User: The N-terminal methionine of acyl carrier protein sits beside a patch of charged helices. How does this nanobody engage that site?

Target: MSTIEERVKKIIVEQLGVKEDEVVNSASFVDDLGADSLDTVELVMALEEEFDTEIPDEEAEKITTVQAAIDYIEAANK

Starting nanobody: ELQLVESGGGLVQAGGSLTVSCAASGSTSIINLMGWSRQAPGKERELVAEIMKIGITFYADTVKGRFTISRDNAKNTLYLQMNSLKPEDTAMYYCAAIRSLGYRGRLDDYWGQGTQVTVSG

Folding the sequences together gives this model.
Amino acid sequence: MSTIEERVKKIIVEQLGVKEDEVVNSASFVDDLGADSLDTVELVMALEEEFDTEIPDEEAEKITTVQAAIDYIEAANK
Amino acid sequence: ELQLVESGGGLVQAGGSLTVSCAASGSTSIINLMGWSRQAPGKERELVAEIMKIGITFYADTVKGRFTISRDNAKNTLYLQMNSLKPEDTAMYYCAAIRSLGYRGRLDDYWGQGTQVTVSG
């Protein structure tokens, strides 16, 4: 079965409409992947639904890169 | 607990089609990831396809374009539509699910007992 990292990356690909090879761990959603503010809200909502978790607004503001999203979900599922 | 039961396997000619199903029962309320893996005799189990709760799919390269995974969250049933079947698709097909344990725990993997798919010719 897919790892949390693999699932997070697939969600990013789908929500932002980017290529899989663009979704490197250091990539910024806005600066590197072309996301706008609506895209980032929808991405956070997709992560919350897939992983059955809530991401408070103050934590969501820190989720600006692929690695930040992976780190949050991995910590929340420990 | 969560139980997974596969069905729909059988014998089919090369080039044919078959749909296998997996019914989930018991503690199904927070099934997140579901998928199909397969194992041919003498080989390691390999991932075939996965589908997330939110509908995003993954396919192994060997089945991409021929197989379609889907799920009915209301019925807690997973499907694999297999088209253009080849003899090398012959394997025991296993349903798998990951249930979130929420804030307390690790995700647990659950597996069915498998359904045999045999492709002749």
């Amino acid at each position: 079965m897919s790892t949390i990292e693999e699932r997070v990356k697939k969600i990013i690909v789908e929500q932002l409409g980017v290529k899989e090879d663009e979704v490197v761990n250091s990539a910024s959603f806005v600066d590197d992947l072309g996301a706008d503010s609506l895209d980032t809200v929808e991405l956070v909502m997709a992560l919350e639904e897939e992983f059955d978790t809530e991401i408070p607004d103050e934590e969501a503001e820190k989720i600006t890169t692929v690695q930040a999203a992976i780190d949050y979900i991995e910590a929340a599922n420990k | 607990e969560l139980q997974l039961v596969e069905s729909g396997g059988g014998l089919v000619q090369a080039g044919g089609s078959l749909t296998v199903s997996c019914a989930a029962s018991g503690s199904t309320s927070i099934i997140n990831l579901m998928g199909w893996s397969r194992q041919a005799p003498g080989k390691e189990r390999e991932l075939v396809a996965e589908i997330m709760k939110i509908g995003i799919t993954f396919y192994a390269d060997t089945v991409k374009g021929r197989f379609t995974i889907s799920r009915d969250n209301a019925k807690n049933t997973l499907y694999l539509q297999m088209n253009s079947l080849k003899p090398e698709d012959t394997a025991m097909y296993y349903c798998a699910a990951i249930r979130s344990l929420g804030y307390r725990g690790r995700l647990d993997d659950y597996w069915g007992q498998g359904t045999q798919v045999t492709v002749s010719g």

Expert: Numbering each chain sequentially, binder L33, E50, A96 and I98 surround target M1. In CDR2, binder M52, I54 and I56 cover target I11 and its charged neighbours. The structures, and every verdict on whether a change strengthens, weakens or maintains binding, are computed rather than measured.

User: What does L107F/D109E do?

Expert: Predicted affinity increases greatly. Binder L107 only grazed the target, whereas the larger F107 rests against target F51 and N77. Binder E109 reaches target M1, which the shorter aspartate did not. Either change could be responsible, and both enter the best design so far, on which each new mutant is built.

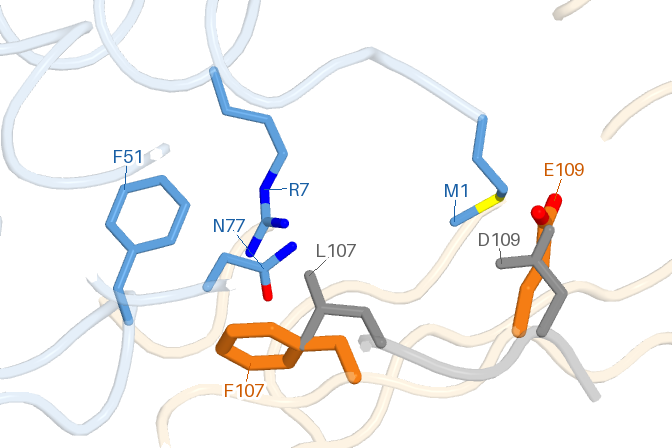
L107F/D109E near target M1, F51 and N77, with old side chains gray, new ones orange and target residues blue. Throughout, dashed lines are the polar contacts of just the one model drawn; a bond that most other predictions lack is treated as absent in the text.

User: And K53R/F107P?

Expert: This mutant comes out far behind in the prediction. Binder R53 stays positive but loses lysine's salt bridges to target E49 and D52, while P107 gives up target F51. Both losses may contribute.

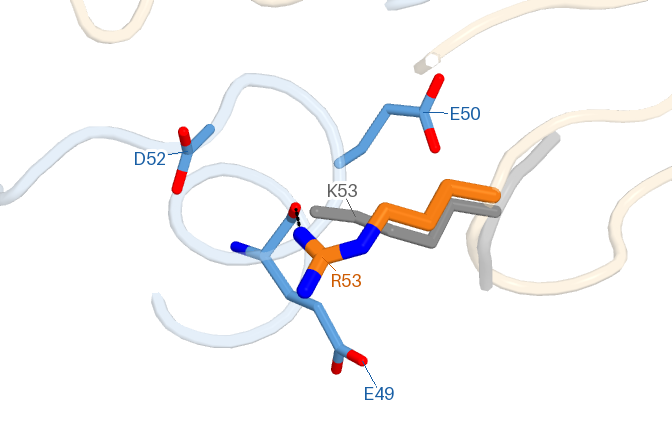
K53R beside target E49, E50 and D52.

User: What about G35R?

Expert: Predicted affinity decreases sharply, and the nanobody cannot be placed reliably. Binder G35 lies at the edge of target M1, where there is probably no room for arginine.

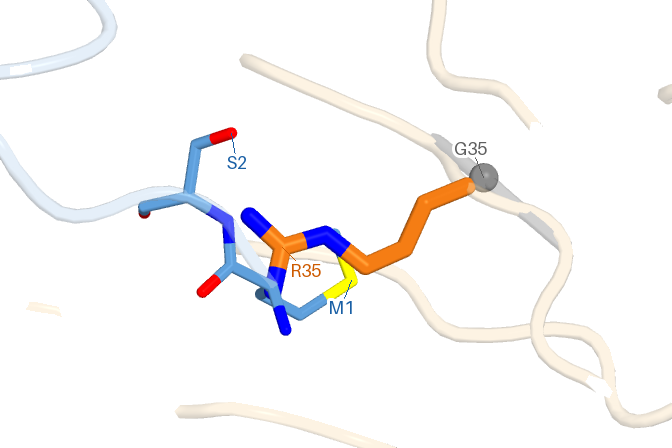
G35R laid onto the earlier design's pose, near target M1 and S2.

User: How does G105Y/F107R fare?

Expert: It falls far behind in the prediction. Binder R107 leaves target F51 and N77 for I4, and may be repelled by nearby target R7. Binder Y105 only brushes target K78.

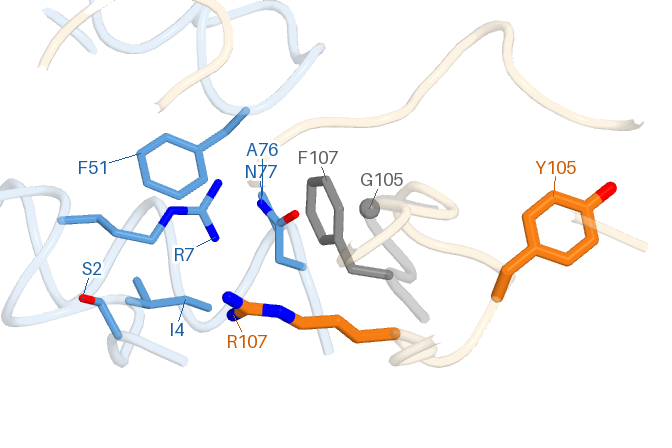
G105Y/F107R with target I4, R7, F51 and N77.

User: What happens with I98E?

Expert: Predicted affinity increases. Binder residue 98 trades hydrophobic contact with target M1 for a salt bridge to R7, and binder S100 gains a hydrogen bond to target D52. These gains apparently outweigh polar contacts lost by binder N32 and K53. E98 is carried forward.

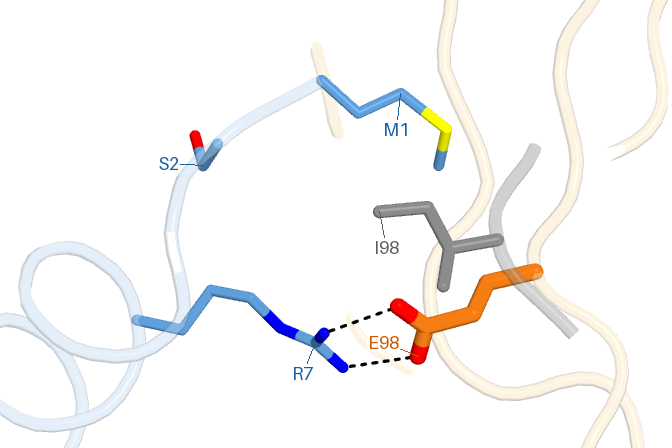
I98E near target M1, S2 and R7.

User: And A96V?

Expert: There is a large decrease in predicted affinity. Either side chain touches target M1, and binder S100 loses some contact with target D52. That hardly explains the size of the drop, though branched valine may crowd the methionine.

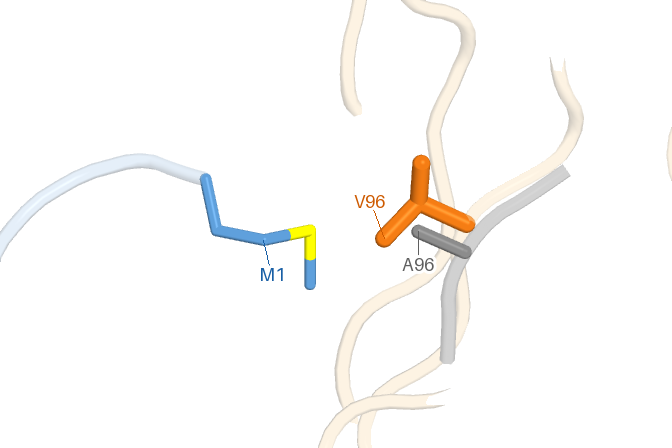
A96V beside target M1.

User: What does L33D/I56E do?

Expert: It ends up far behind in the prediction, with no dependable binding position. Binder L33 lay against target M1 and R7, and I56 against I11 and E14. Carboxylates probably suit that packing poorly, especially beside acidic E14.

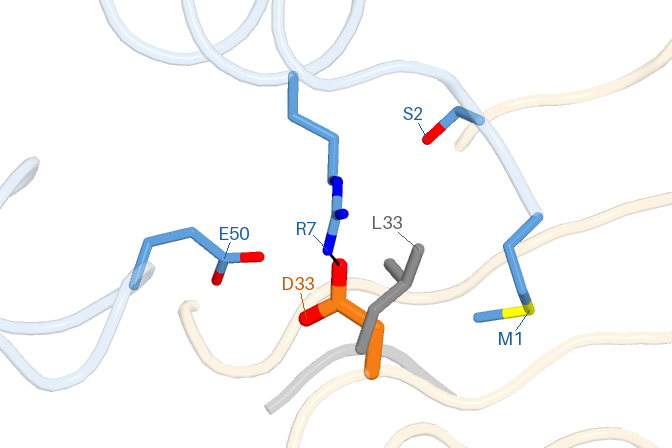
L33D with target M1, R7 and E50.

User: How about I56A/Y103F?

Expert: Predicted affinity decreases greatly. Binder A56 no longer reaches target I11, while F103 loses tyrosine's faint contacts around target D52. Lost hydrophobic cover is a plausible cause, but the changes are not separated.

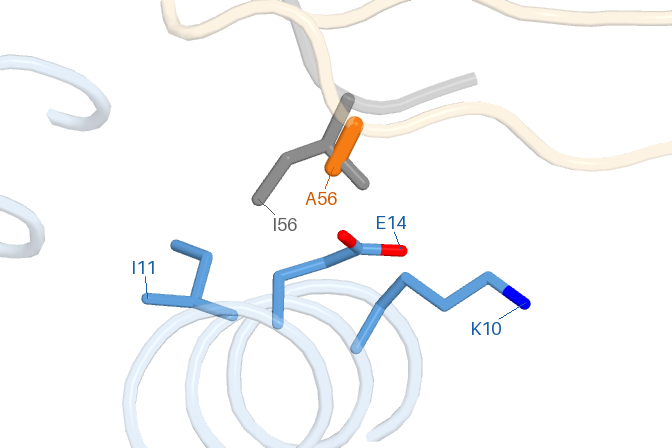
I56A near target K10, I11 and E14.

User: And F58H/R104F?

Expert: The pair comes out behind in the prediction. Binder H58 keeps contact with target K10 and adds a hydrogen bond to it, while binder residue 104 remains peripheral. The contacts do not explain the decline.

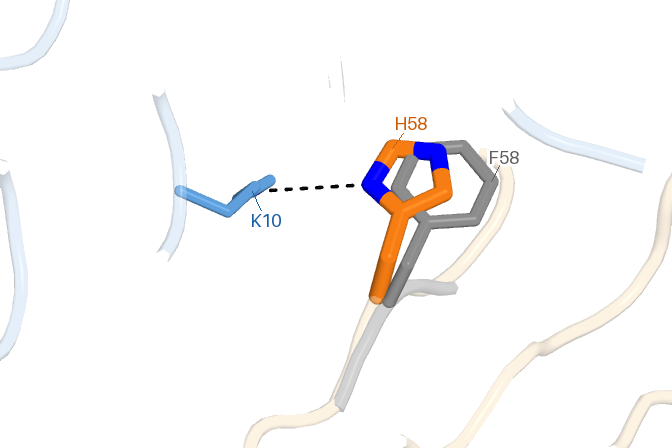
F58H beside target K10.

User: What happens with L33D/I54T?

Expert: Predicted affinity decreases steeply. Binder D33 forms a salt bridge with target R7, but loses M1 and sits near the target's negative E50. Binder T54 loses isoleucine's hold on target I11 and E50. The new charge pair seemingly cannot repay these costs.

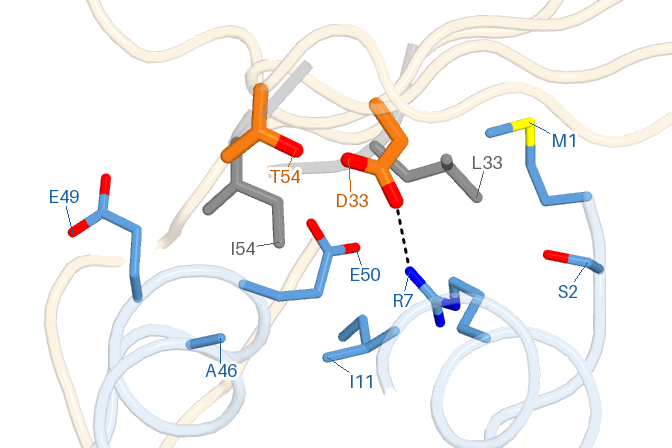
L33D/I54T with target M1, R7, I11, E49 and E50.

User: What about I54F/F107L?

Expert: The prediction puts it far behind. Binder F54 retains target E49 but loses I11 and E50, suggesting that shape matters here as well as hydrophobicity. Returning binder residue 107 to leucine also sacrifices target F51.

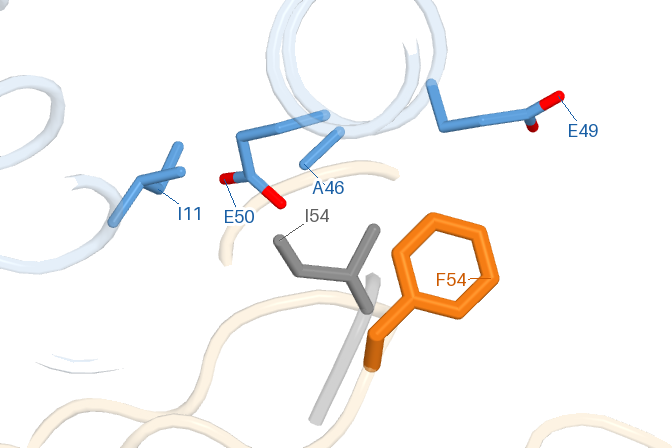
I54F near target I11, E49 and E50.

User: How does N32Y fare?

Expert: Predicted affinity decreases. Unlike the loosely engaged asparagine, binder Y32 lies against target E50 and hydrogen-bonds to D52. However, binder I30 loses target D52 and binder K53 loses contacts with target E49, so the ring may displace its neighbours.

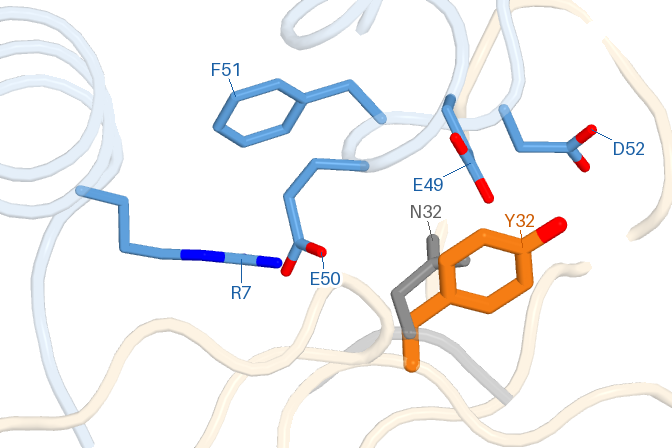
N32Y beside target E49, E50 and D52.

User: And R106Y?

Expert: It comes out behind in the prediction. Binder Y106 leans on target K78, which arginine only skimmed, but binder K53 loses packing against target E50. Removing a positive charge near the target's C-terminus might also matter.

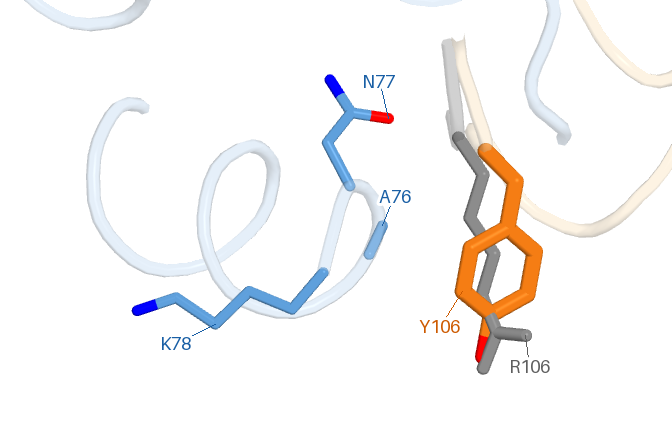
R106Y with target A76, N77 and K78.

User: What does Y103G/R106K do?

Expert: This mutant comes out ahead in the prediction. Both positions were marginal before. Now the backbone of binder G103 hydrogen-bonds to target D52, and binder K106 contacts target N77 and bonds to the K78 backbone. Binder G105 adds backbone bonds to target D52 and N77, while F107 shifts from target F51 to I4. Glycine's flexibility may let CDR3 settle closer, though neither change is isolated. Both join the best design so far.

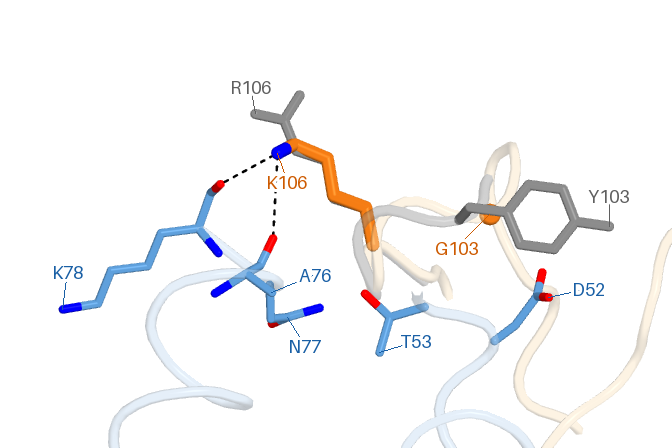
Y103G/R106K near target D52, N77 and K78.

User: How about I30H/M52F?

Expert: Predicted affinity decreases greatly. Binder H30 adds a hydrogen bond to target D52, and F52 touches the same residues as methionine did. Yet binder G103 and G105 lose their backbone bonds to the target, perhaps because histidine competes for D52 or the rigid phenyl ring shifts the fit.

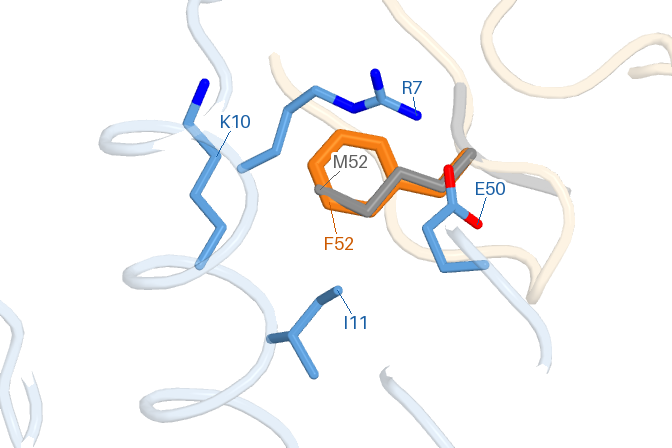
M52F with target R7, K10, I11 and E50.

User: And N32K/A97L?

Expert: It lands far behind in the prediction. Binder K32 gains a salt bridge to target E49, but binder I30 and K53 lose the same contacts as with N32Y, again suggesting displacement. Binder residue 97 still hardly reaches target M1, although its added bulk could contribute.

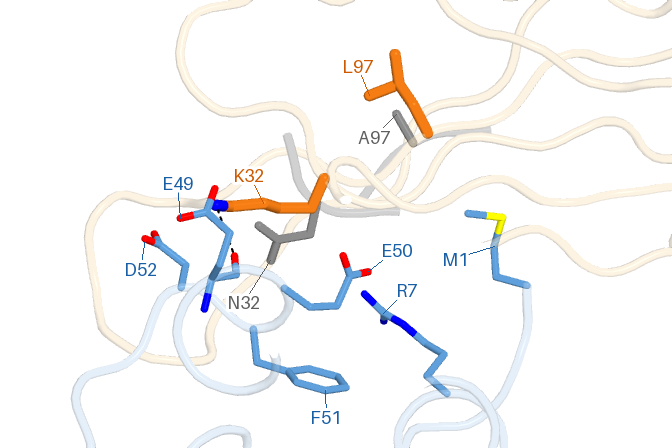
N32K/A97L near target M1, E49 and D52.

User: What happens with K106Q?

Expert: Predicted affinity is essentially unchanged. Binder Q106 makes the same contacts with target N77 and K78, so a positive charge appears unnecessary here. The best design so far keeps K106.

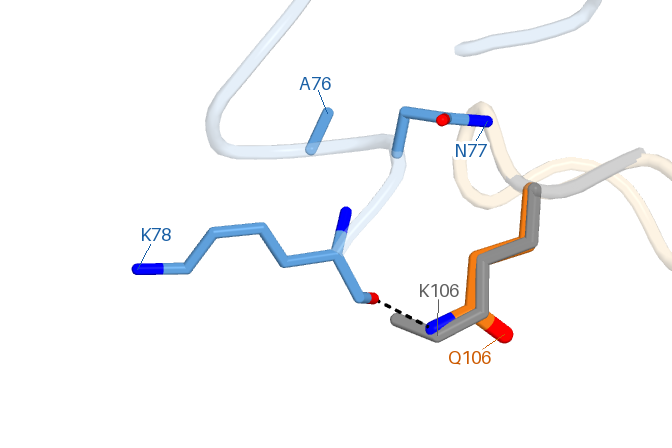
K106Q beside target A76, N77 and K78.

User: Which design is best overall?

Expert: The one carrying I98E/Y103G/R106K/L107F/D109E, which comes out far ahead of the start in the prediction and has a confidently modelled interface.

Its sequence: ELQLVESGGGLVQAGGSLTVSCAASGSTSIINLMGWSRQAPGKERELVAEIMKIGITFYADTVKGRFTISRDNAKNTLYLQMNSLKPEDTAMYYCAAERSLGGRGKFDEYWGQGTQVTVSG

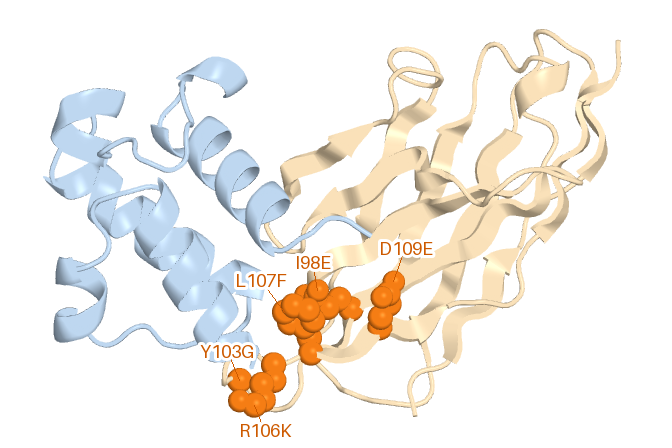
The final complex, with the target pale blue, the binder pale orange and side chains that differ from the start as orange spheres.

User: What does this target want from a binder?

Expert: The predictions favor a close fit around target M1, with hydrophobic binder L33, small G35 and A96, and E109 alongside. Binder E50 hydrogen-bonds to target S2, and acidic E98 pairs with target R7. Over target K10 and I11, they favor nonpolar binder M52, I54, I56 and F58, with K53 against target E49 and E50. In CDR3, they favor glycines at 103 and 105 whose backbones reach target D52, lysine or glutamine at 106, and phenylalanine at 107. Several of these preferences rest on paired changes.

They argue against crowding target M1, placing positive charge beside target R7, shrinking the CDR2 isoleucines or making them polar, and enlarging binder residue 32. A new hydrogen bond or salt bridge is no guarantee of better predicted binding, especially when neighbouring contacts are lost to make it.